Designing a minibinder against a gp53-like protein from Microbacterium, one step at a time

The target is a gp53-like domain-containing protein from Microbacterium, and the binder is a minibinder of 63 residues.

Target sequence: MADVTGGTPPTGASPFRPPEDIAAVYDHFGDGSLFAVANAAALPASGNWPGRTLMVQDLNVLYMWTGSQWIVAGLRPRSLTPSPTFFQMGRTTVTSDANGLFEVTFTTPFPNNCDFAMAQSGSPTDFYGGVAISGTIATKFSGRLQLPDGASKTIAIVWIAIGR

Starting binder sequence: DAWIELYAEVMERAAKRVIEERGAKIKLKLVGNEIVAKIDSDDPESAISALLRKFVEEMRKAQ

Predicted complex (target, then binder):
Amino acid sequence: MADVTGGTPPTGASPFRPPEDIAAVYDHFGDGSLFAVANAAALPASGNWPGRTLMVQDLNVLYMWTGSQWIVAGLRPRSLTPSPTFFQMGRTTVTSDANGLFEVTFTTPFPNNCDFAMAQSGSPTDFYGGVAISGTIATKFSGRLQLPDGASKTIAIVWIAIGR
Amino acid sequence: DAWIELYAEVMERAAKRVIEERGAKIKLKLVGNEIVAKIDSDDPESAISALLRKFVEEMRKAQ
Repeated sequence: MADVTGGTPPTGASPFRPPEDIAAVYDHFGDGSLFAVANAAALPASGNWPGRTLMVQDLNVLYMWTGSQWIVAGLRPRSLTPSPTFFQMGRTTVTSDANGLFEVTFTTPFPNNCDFAMAQSGSPTDFYGGVAISGTIATKFSGRLQLPDGASKTIAIVWIAIGR
Repeated sequence: DAWIELYAEVMERAAKRVIEERGAKIKLKLVGNEIVAKIDSDDPESAISALLRKFVEEMRKAQ
């Protein structure tokens, strides 16, 4: 019967096997010294005890073993000295190519990367057309106008962007 | 564009409210037709959400 740590110590009736019994104790301590796994699929399926707690690193979340399953135990760690986040919005006149492709270059580039952009037509003469965002980097974002006639367009684009 | 100047004024009032209510550090500037907000917060997603909500509220007052 496993103890509260999930270990199965030898008893007085056990065979005398010091190398094997020492290895089993070492392996059990190794399991108890594990503090984190890379992802939820790596959470141990066996060798657990109620209250065992592991960090799931890709989610940045603590999990706890109930005795029968892993559950979220709660805290999401945060940096003590967080980097600033930047939010930008603007209006830029762009000229697309015949496929609708355009770019908006930020007057103030993000220091590290643009993580998100969203845009729509800001020209009052244009009918609703989709604006797809195809990529973002620190200095610009790229997009595509939905052009039913296949001709290039010059329009104002109103946009927001978030980055670091 | 005259409306980007209005948006910048409204954004500045919104940022002031977020700073006062949440203690976030927000710096704004207007560069041409772009508004840039630098947000120093340990929870930037909440700060951005609050900023946008206050922006909408202040835009309604500016009608």

Nothing here has been measured in a lab: the structures are predicted, and each effect is called from how a structure prediction model rates the interface.

The first step makes four substitutions in the binder at once: asparagine 33 to alanine, glutamate 34 to leucine, isoleucine 35 to alanine and lysine 38 to glutamate. Together they are expected to reduce affinity by a large margin, so the starting design stays the best so far. All four residues lie on or just before the binder's second strand, which runs along the target strand from Thr85 to Thr92. In the starting design, Asn33 and Ile35 make backbone hydrogen bonds with the target's Arg91 and Met89, and Ile35 also rests its side chain on Met89. Glu34 hydrogen-bonds to Thr107 and touches Gly90 and Trp159, while Lys38 lies against Pro84 and Phe86. The variant has no trustworthy predicted pose, so its new contacts cannot be read. Leucine cannot replace the hydrogen bonds of the glutamate side chain, which may be part of the loss, but four changes made together cannot be told apart.

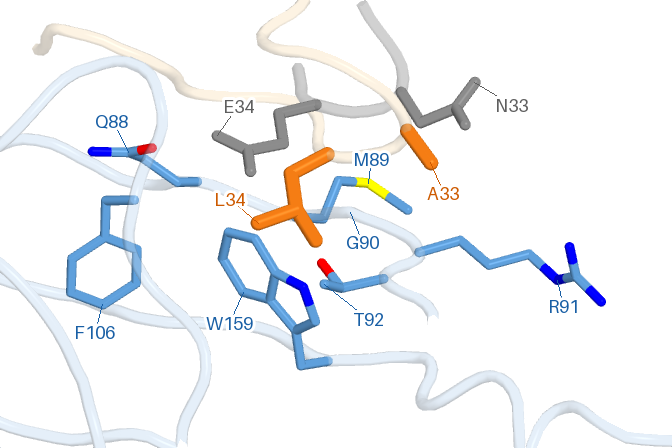
Glutamate 34 to leucine and asparagine 33 to alanine, with the old side chains in gray, the new ones in orange and target residues including Gly90, Arg91, Phe106 and Trp159 in blue; the variant is laid onto the earlier design's pose. These views use one predicted model apiece and draw its polar contacts as dashes; the text goes by what most predictions agree on, which may be fewer bonds.

The second step changes one residue, lysine 29 to arginine, on the binder's first strand. Computed binding stays about level, and the starting design is kept. Lys29 only grazes the target's Thr108, and Arg29 does the same. Elsewhere, the binder's Trp3 picks up a contact with Gly90, with no visible benefit. Both side chains are long and positively charged, so a swap at the rim of the interface probably changes little.

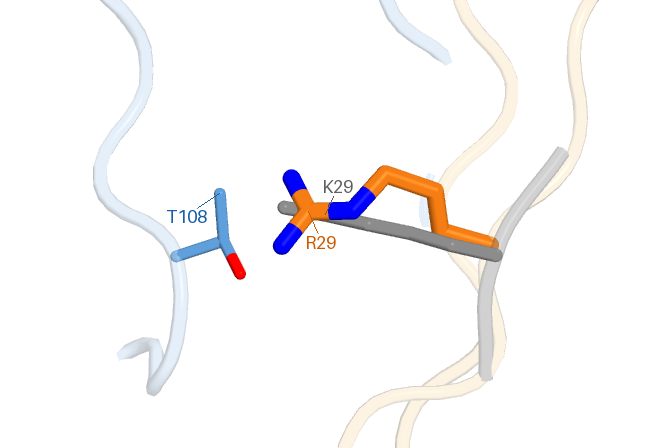
Lysine 29 to arginine, near the target's Thr108.

The third step combines tryptophan 3 to tyrosine, lysine 27 to glutamate, alanine 37 to asparagine and aspartate 40 to glutamate. The predicted effect is positive, and this four-fold variant becomes the best design so far. Residue 37 sits mid-strand, facing the target's Phe87. Alanine already makes a backbone hydrogen bond there and touches the ring; asparagine keeps both and adds a hydrogen bond from its side chain to the backbone of Phe87. Glu40 now rests on Pro84, which Asp40 hardly reached, and the binder's Leu51 gains Phe87. There are costs too: Tyr3 lacks the steady contact that Trp3 had with Arg91, and Tyr7 loses Met89. Residue 27 has no steady target contact either way. The extra hydrogen bond from Asn37 is a plausible contributor, though nothing here isolates it.

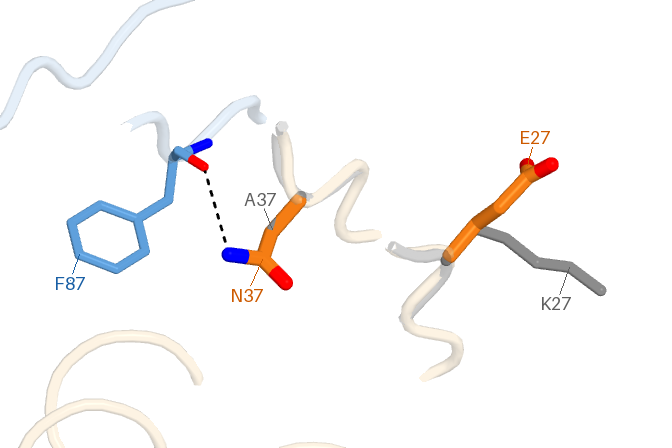
Alanine 37 to asparagine and lysine 27 to glutamate, with the target's Phe87; the old binder is laid onto the new pose.

The fourth step substitutes isoleucine 35 to threonine, lysine 38 to arginine, aspartate 42 to glutamate and isoleucine 48 to lysine. Computed binding goes down sharply, and the best design so far is unchanged. Before the change, Ile35 covers Met89 and Ile48, on the second helix, lies against Phe87 and Ile162, all greasy target residues. Asp42, in the loop before that helix, touches Arg78 and hydrogen-bonds to its backbone through its side chain. The model finds no reliable pose for the variant. Lysine 48 would bring a charge to a greasy patch and threonine 35 is more polar than isoleucine, so either could hurt, but the blame cannot be divided.

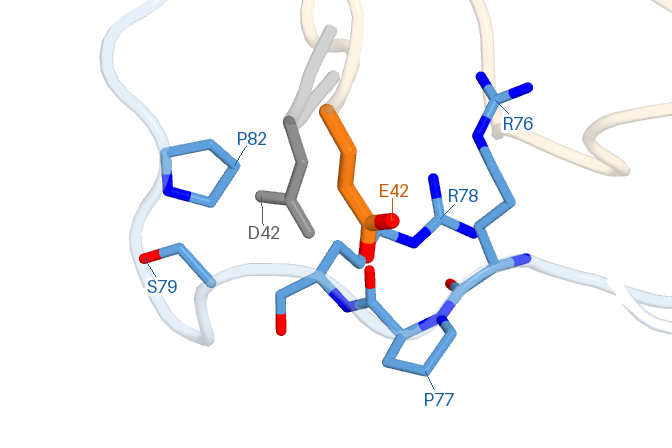
Aspartate 42 to glutamate, beside the target's Arg78, Ser79 and Pro82; the variant is laid onto the earlier design's pose.

The fifth step brings alanine 24 to valine, alanine 47 to valine and alanine 50 to aspartate. This trio is expected to enhance affinity, and it is carried forward as the best design so far. None of the three positions has a steady target contact, before or after: residue 24 is in a loop, and 47 and 50 are on the second helix. The changes at the interface are indirect. Glu34 gains a contact with the target's Phe106, while Glu40 loses the one with Pro84. These contacts do not clearly explain the gain; an effect on the binder's own fold is possible but not shown.

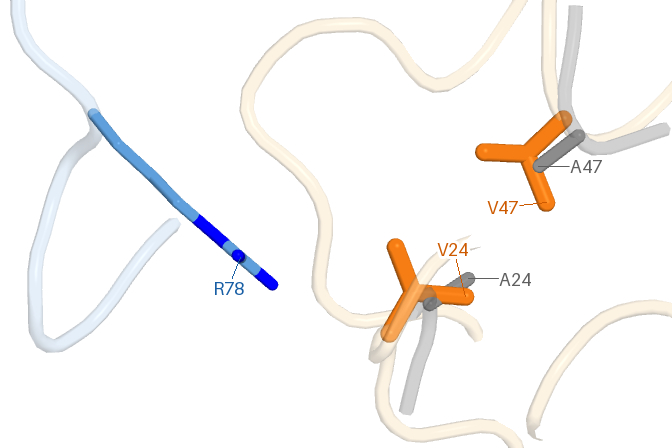
Alanine 24 to valine and alanine 47 to valine, with the target's Arg78.

The sixth step is a single substitution, isoleucine 35 to leucine. The predicted effect is negative, so isoleucine stays. In the best design so far, Ile35 pairs its backbone with Met89 and lays its side chain on the same residue. With leucine the whole pose shifts: residue 35 now meets Phe116 and pairs its backbone with Ile133, in a different part of the target. Contacts from Glu34 to Phe106 and from Ile48 to Phe87 disappear. Leucine and isoleucine are equally greasy and contain the same atoms, so the difference probably lies in side-chain shape.

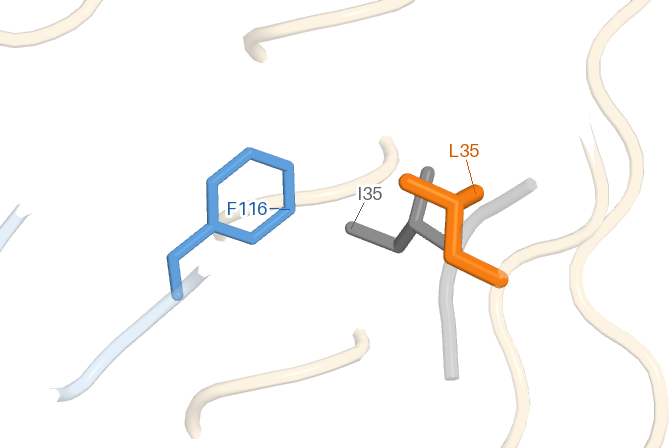
Isoleucine 35 to leucine, with the target's Phe116; the old binder is laid onto the new pose.

The seventh step changes aspartate 42 to tyrosine, in the loop leading into the second helix. Computed binding goes up, and tyrosine 42 joins the best design so far. Aspartate touches the target's Arg78 and hydrogen-bonds through its side chain to the backbone of Ser79. Tyrosine keeps both contacts and also reaches Pro82. An aromatic ring sits well against proline, which likely accounts for the improvement.

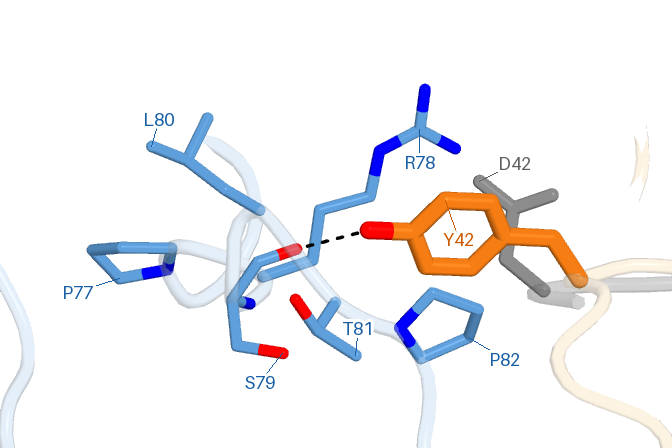
Aspartate 42 to tyrosine, among the target's Arg78, Ser79 and Pro82.

The eighth step puts together asparagine 33 to aspartate, tyrosine 42 to glutamate and serine 49 to leucine. Affinity is predicted to fall, and the previous design is retained. Residue 33 keeps its backbone hydrogen bond with Arg91, and residue 49 has no steady target contact in either version. The visible change is at 42, where glutamate only brushes Pro82 and gives up the contacts with Arg78 and the backbone of Ser79. Losing the aromatic ring fits the decline, although the other two substitutions may share in it.

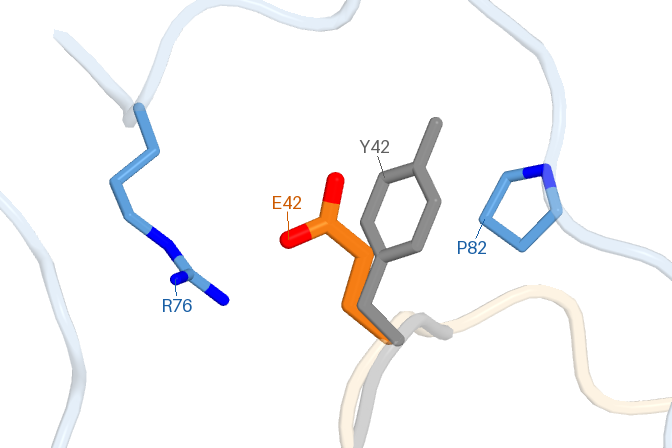
Tyrosine 42 to glutamate, with the target's Arg76 and Pro82; the old binder is laid onto the new pose.

The ninth step is alanine 15 to lysine, on the first helix. It is expected to reduce affinity, so alanine 15 remains. Neither side chain has a steady contact with the target. Tyr42 gains Pro77 and Glu34 loses Phe106, a mixed exchange that does not settle the matter. The contacts leave this result largely unexplained.

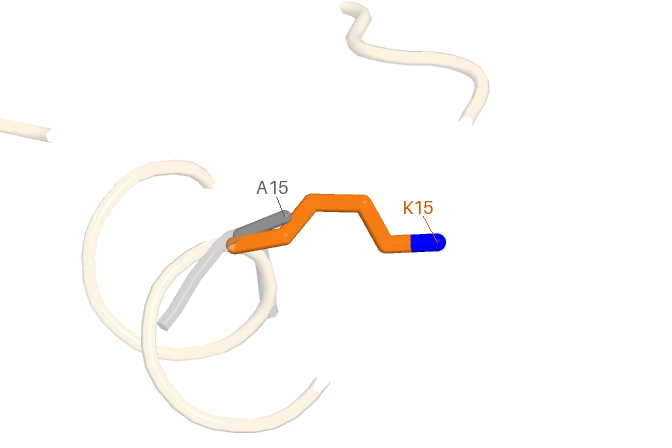
Alanine 15 to lysine, with no target residue close enough to be drawn.

The tenth step alters three residues of the second strand: glutamate 34 to leucine, isoleucine 35 to leucine and isoleucine 39 to tyrosine. The predicted effect is strongly negative, and the best design so far stands. Glu34 had been touching Phe106, Thr107 and Trp159, with hydrogen bonds to Thr107, including one from its side chain to the backbone there. Residues 35 and 39 had paired their backbones with Met89 and Thr85. No dependable pose is left for comparison. Leucine 35 alone gave a smaller loss, so leucine 34, tyrosine 39 or the combination presumably adds to the damage.

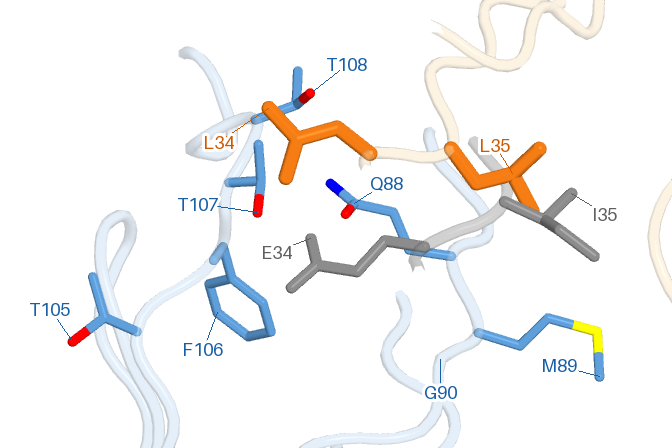
Glutamate 34 to leucine and isoleucine 35 to leucine, near the target's Met89, Phe106 and Thr107; the variant is laid onto the earlier design's pose.

The eleventh step replaces alanine 2 with proline, at the start of the first helix. Computed binding improves, and proline 2 is carried forward in the best design so far. The residue itself does not steadily touch the target, but two neighbors on the same helix do better: Ile4 gains Gly90 and Tyr7 gains Met89. Proline is rigid and usually tolerated at the start of a helix, so it may help hold this end in place, though that is only an inference.

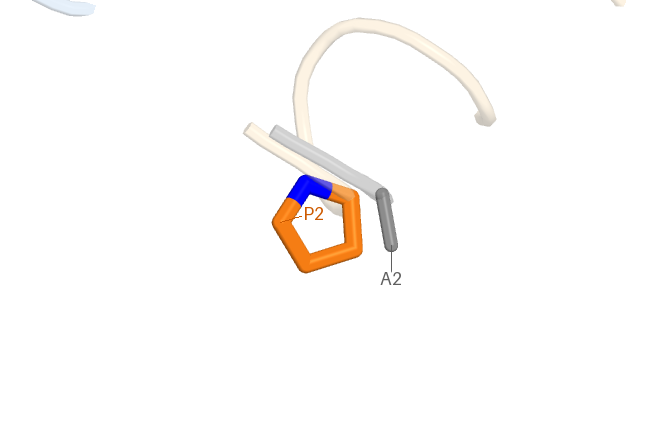
Alanine 2 to proline, with no target residue close enough to be drawn.

The twelfth step is lysine 38 to arginine, this time alone. No real change in affinity is predicted, and lysine is kept. Both residues lie along the target's Pro84 and Phe86. Each is long, with a positive charge at its end, which probably explains why they are interchangeable. The large loss in the fourth step therefore probably owes little to this substitution.

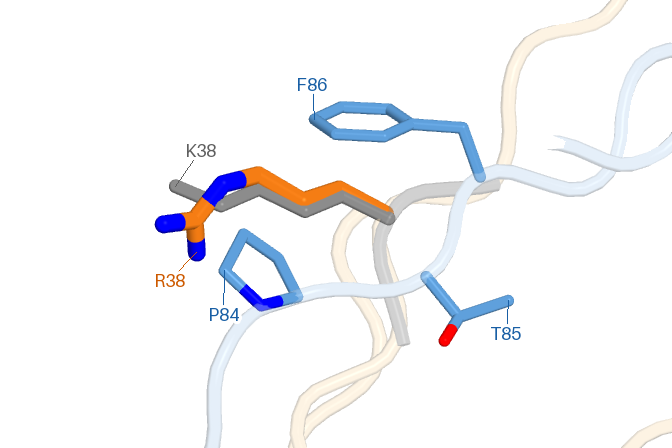
Lysine 38 to arginine, beside the target's Pro84 and Phe86.

The thirteenth step joins isoleucine 4 to tyrosine, glutamate 40 to threonine and phenylalanine 55 to tyrosine. Together they are expected to weaken binding greatly, and none is kept. Ile4, on the first helix, rests against Gly90; Phe55, on the second, covers Met89; Glu40 only skims Thr81, Pro82 and Pro84. The variant yields no pose worth trusting. Tyrosine is bulkier than isoleucine at 4 and more polar than phenylalanine at 55, and either could disturb a close fit, but the three effects cannot be separated.

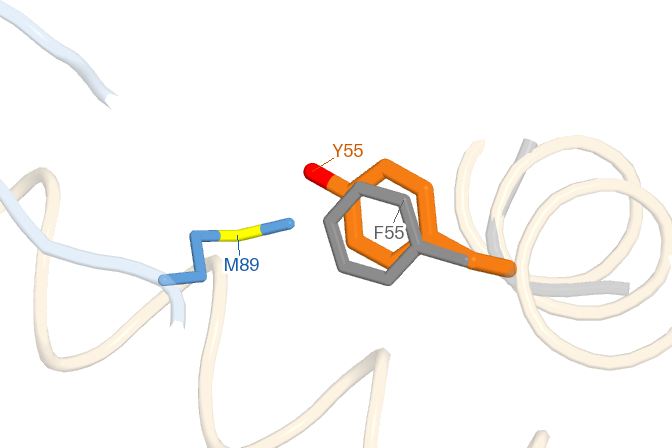
Phenylalanine 55 to tyrosine, with the target's Met89; the variant is laid onto the earlier design's pose.

The fourteenth step changes tyrosine 42 to phenylalanine. Computed binding holds steady, and tyrosine stays. Both rings lie against Pro82 in the same way. The two differ only by a hydroxyl group, so the ring seems to matter more here than the hydroxyl.

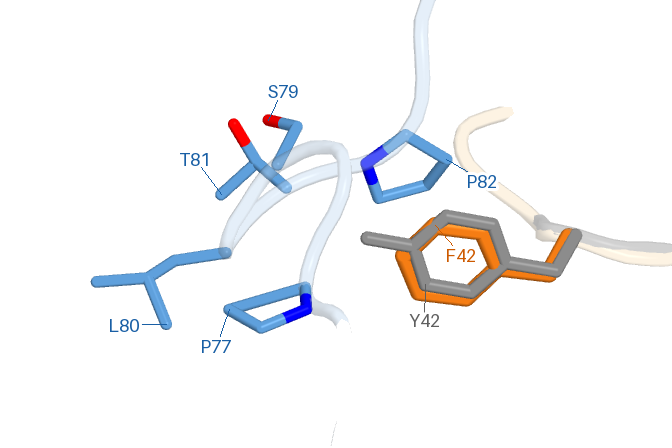
Tyrosine 42 to phenylalanine, near the target's Ser79 and Pro82.

The fifteenth step is leucine 52 to methionine, on the second helix. The prediction is again neutral, and leucine is retained. Leucine sits on Phe87; methionine does too and also reaches Met89, yet the added contact brings no computed gain. Both side chains are greasy and similar in size, which is probably what this spot asks for.

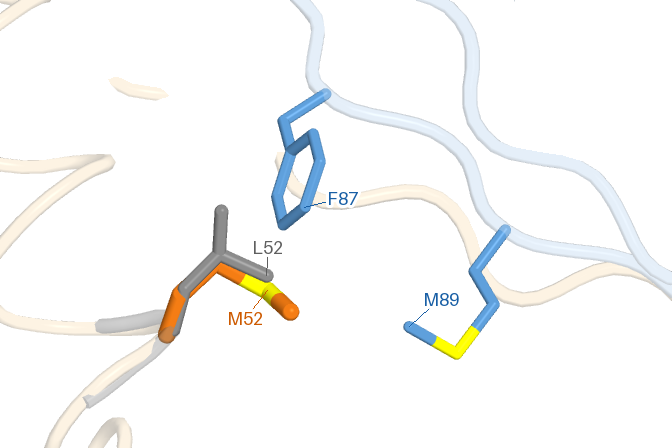
Leucine 52 to methionine, with the target's Phe87 and Met89.

The sixteenth step returns to residue 38, now lysine to valine. Affinity is predicted to drop, so lysine remains. Valine still touches Phe86 but no longer Pro84, and the binder's Met11 loses Met89. Valine is shorter and uncharged, so lost reach, lost charge or both may be responsible.

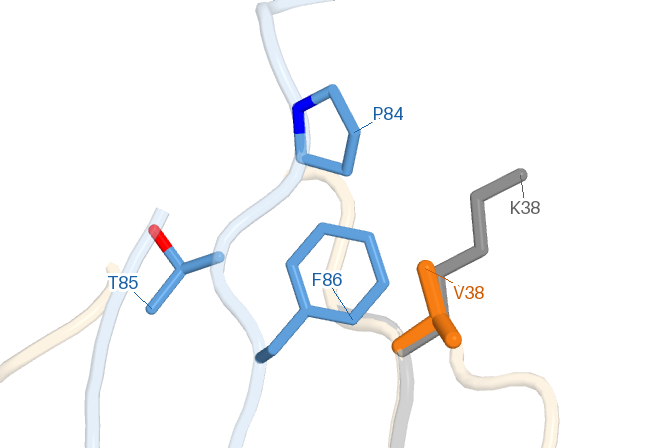
Lysine 38 to valine, beside the target's Pro84 and Phe86.

The best design overall is the one reached with proline 2. It carries nine substitutions relative to the start, and its predicted binding is far better.

Final binder sequence: DPYIELYAEVMERAAKRVIEERGVKIELKLVGNEIVNKIESYDPESVISDLLRKFVEEMRKAQ

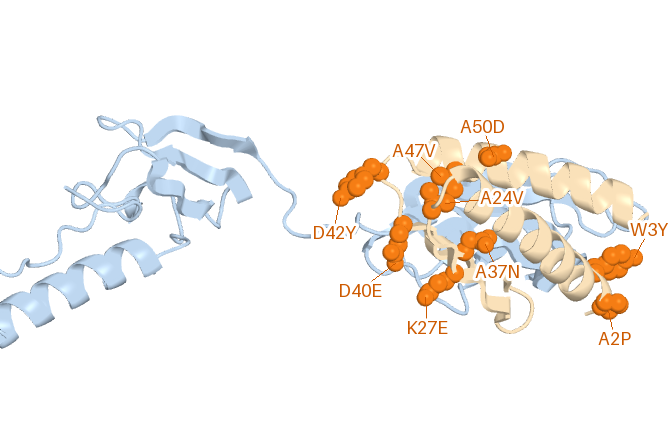
The whole final complex, with the target in pale blue, the binder in pale orange and the side chains that differ from the start as orange spheres.

What this target seems to want is a binder strand laid along its own strand from Thr85 to Arg91, with two helices covering the greasy residues nearby. The predictions favor isoleucine at 35, over Met89; even leucine there shifts the pose. They favor keeping glutamate at 34, where it hydrogen-bonds to Thr107, since both sets containing leucine 34 fail badly, though neither isolates it. Asparagine at 37 looks useful for its added hydrogen bond to the backbone of Phe87, with the caution that it arrived in company. Position 38 calls for a long, positively charged side chain along Pro84 and Phe86: lysine and arginine do equally well, and valine falls short. Position 42 favors an aromatic ring against Pro82, with or without a hydroxyl.

On the helices, greasy side chains at 48, 52 and 55 cover Phe87, Met89 and Ile162. Leucine and methionine are equivalent at 52, while lysine 48 and tyrosine 55 appear only in sets that fail, which advises caution rather than proof. Residues away from the target count as well: proline 2 helps in the predictions and lysine 15 hurts, without either touching the target. The safest course the predictions suggest is to protect the central strand, keep the greasy patch covered, and test changes there one at a time.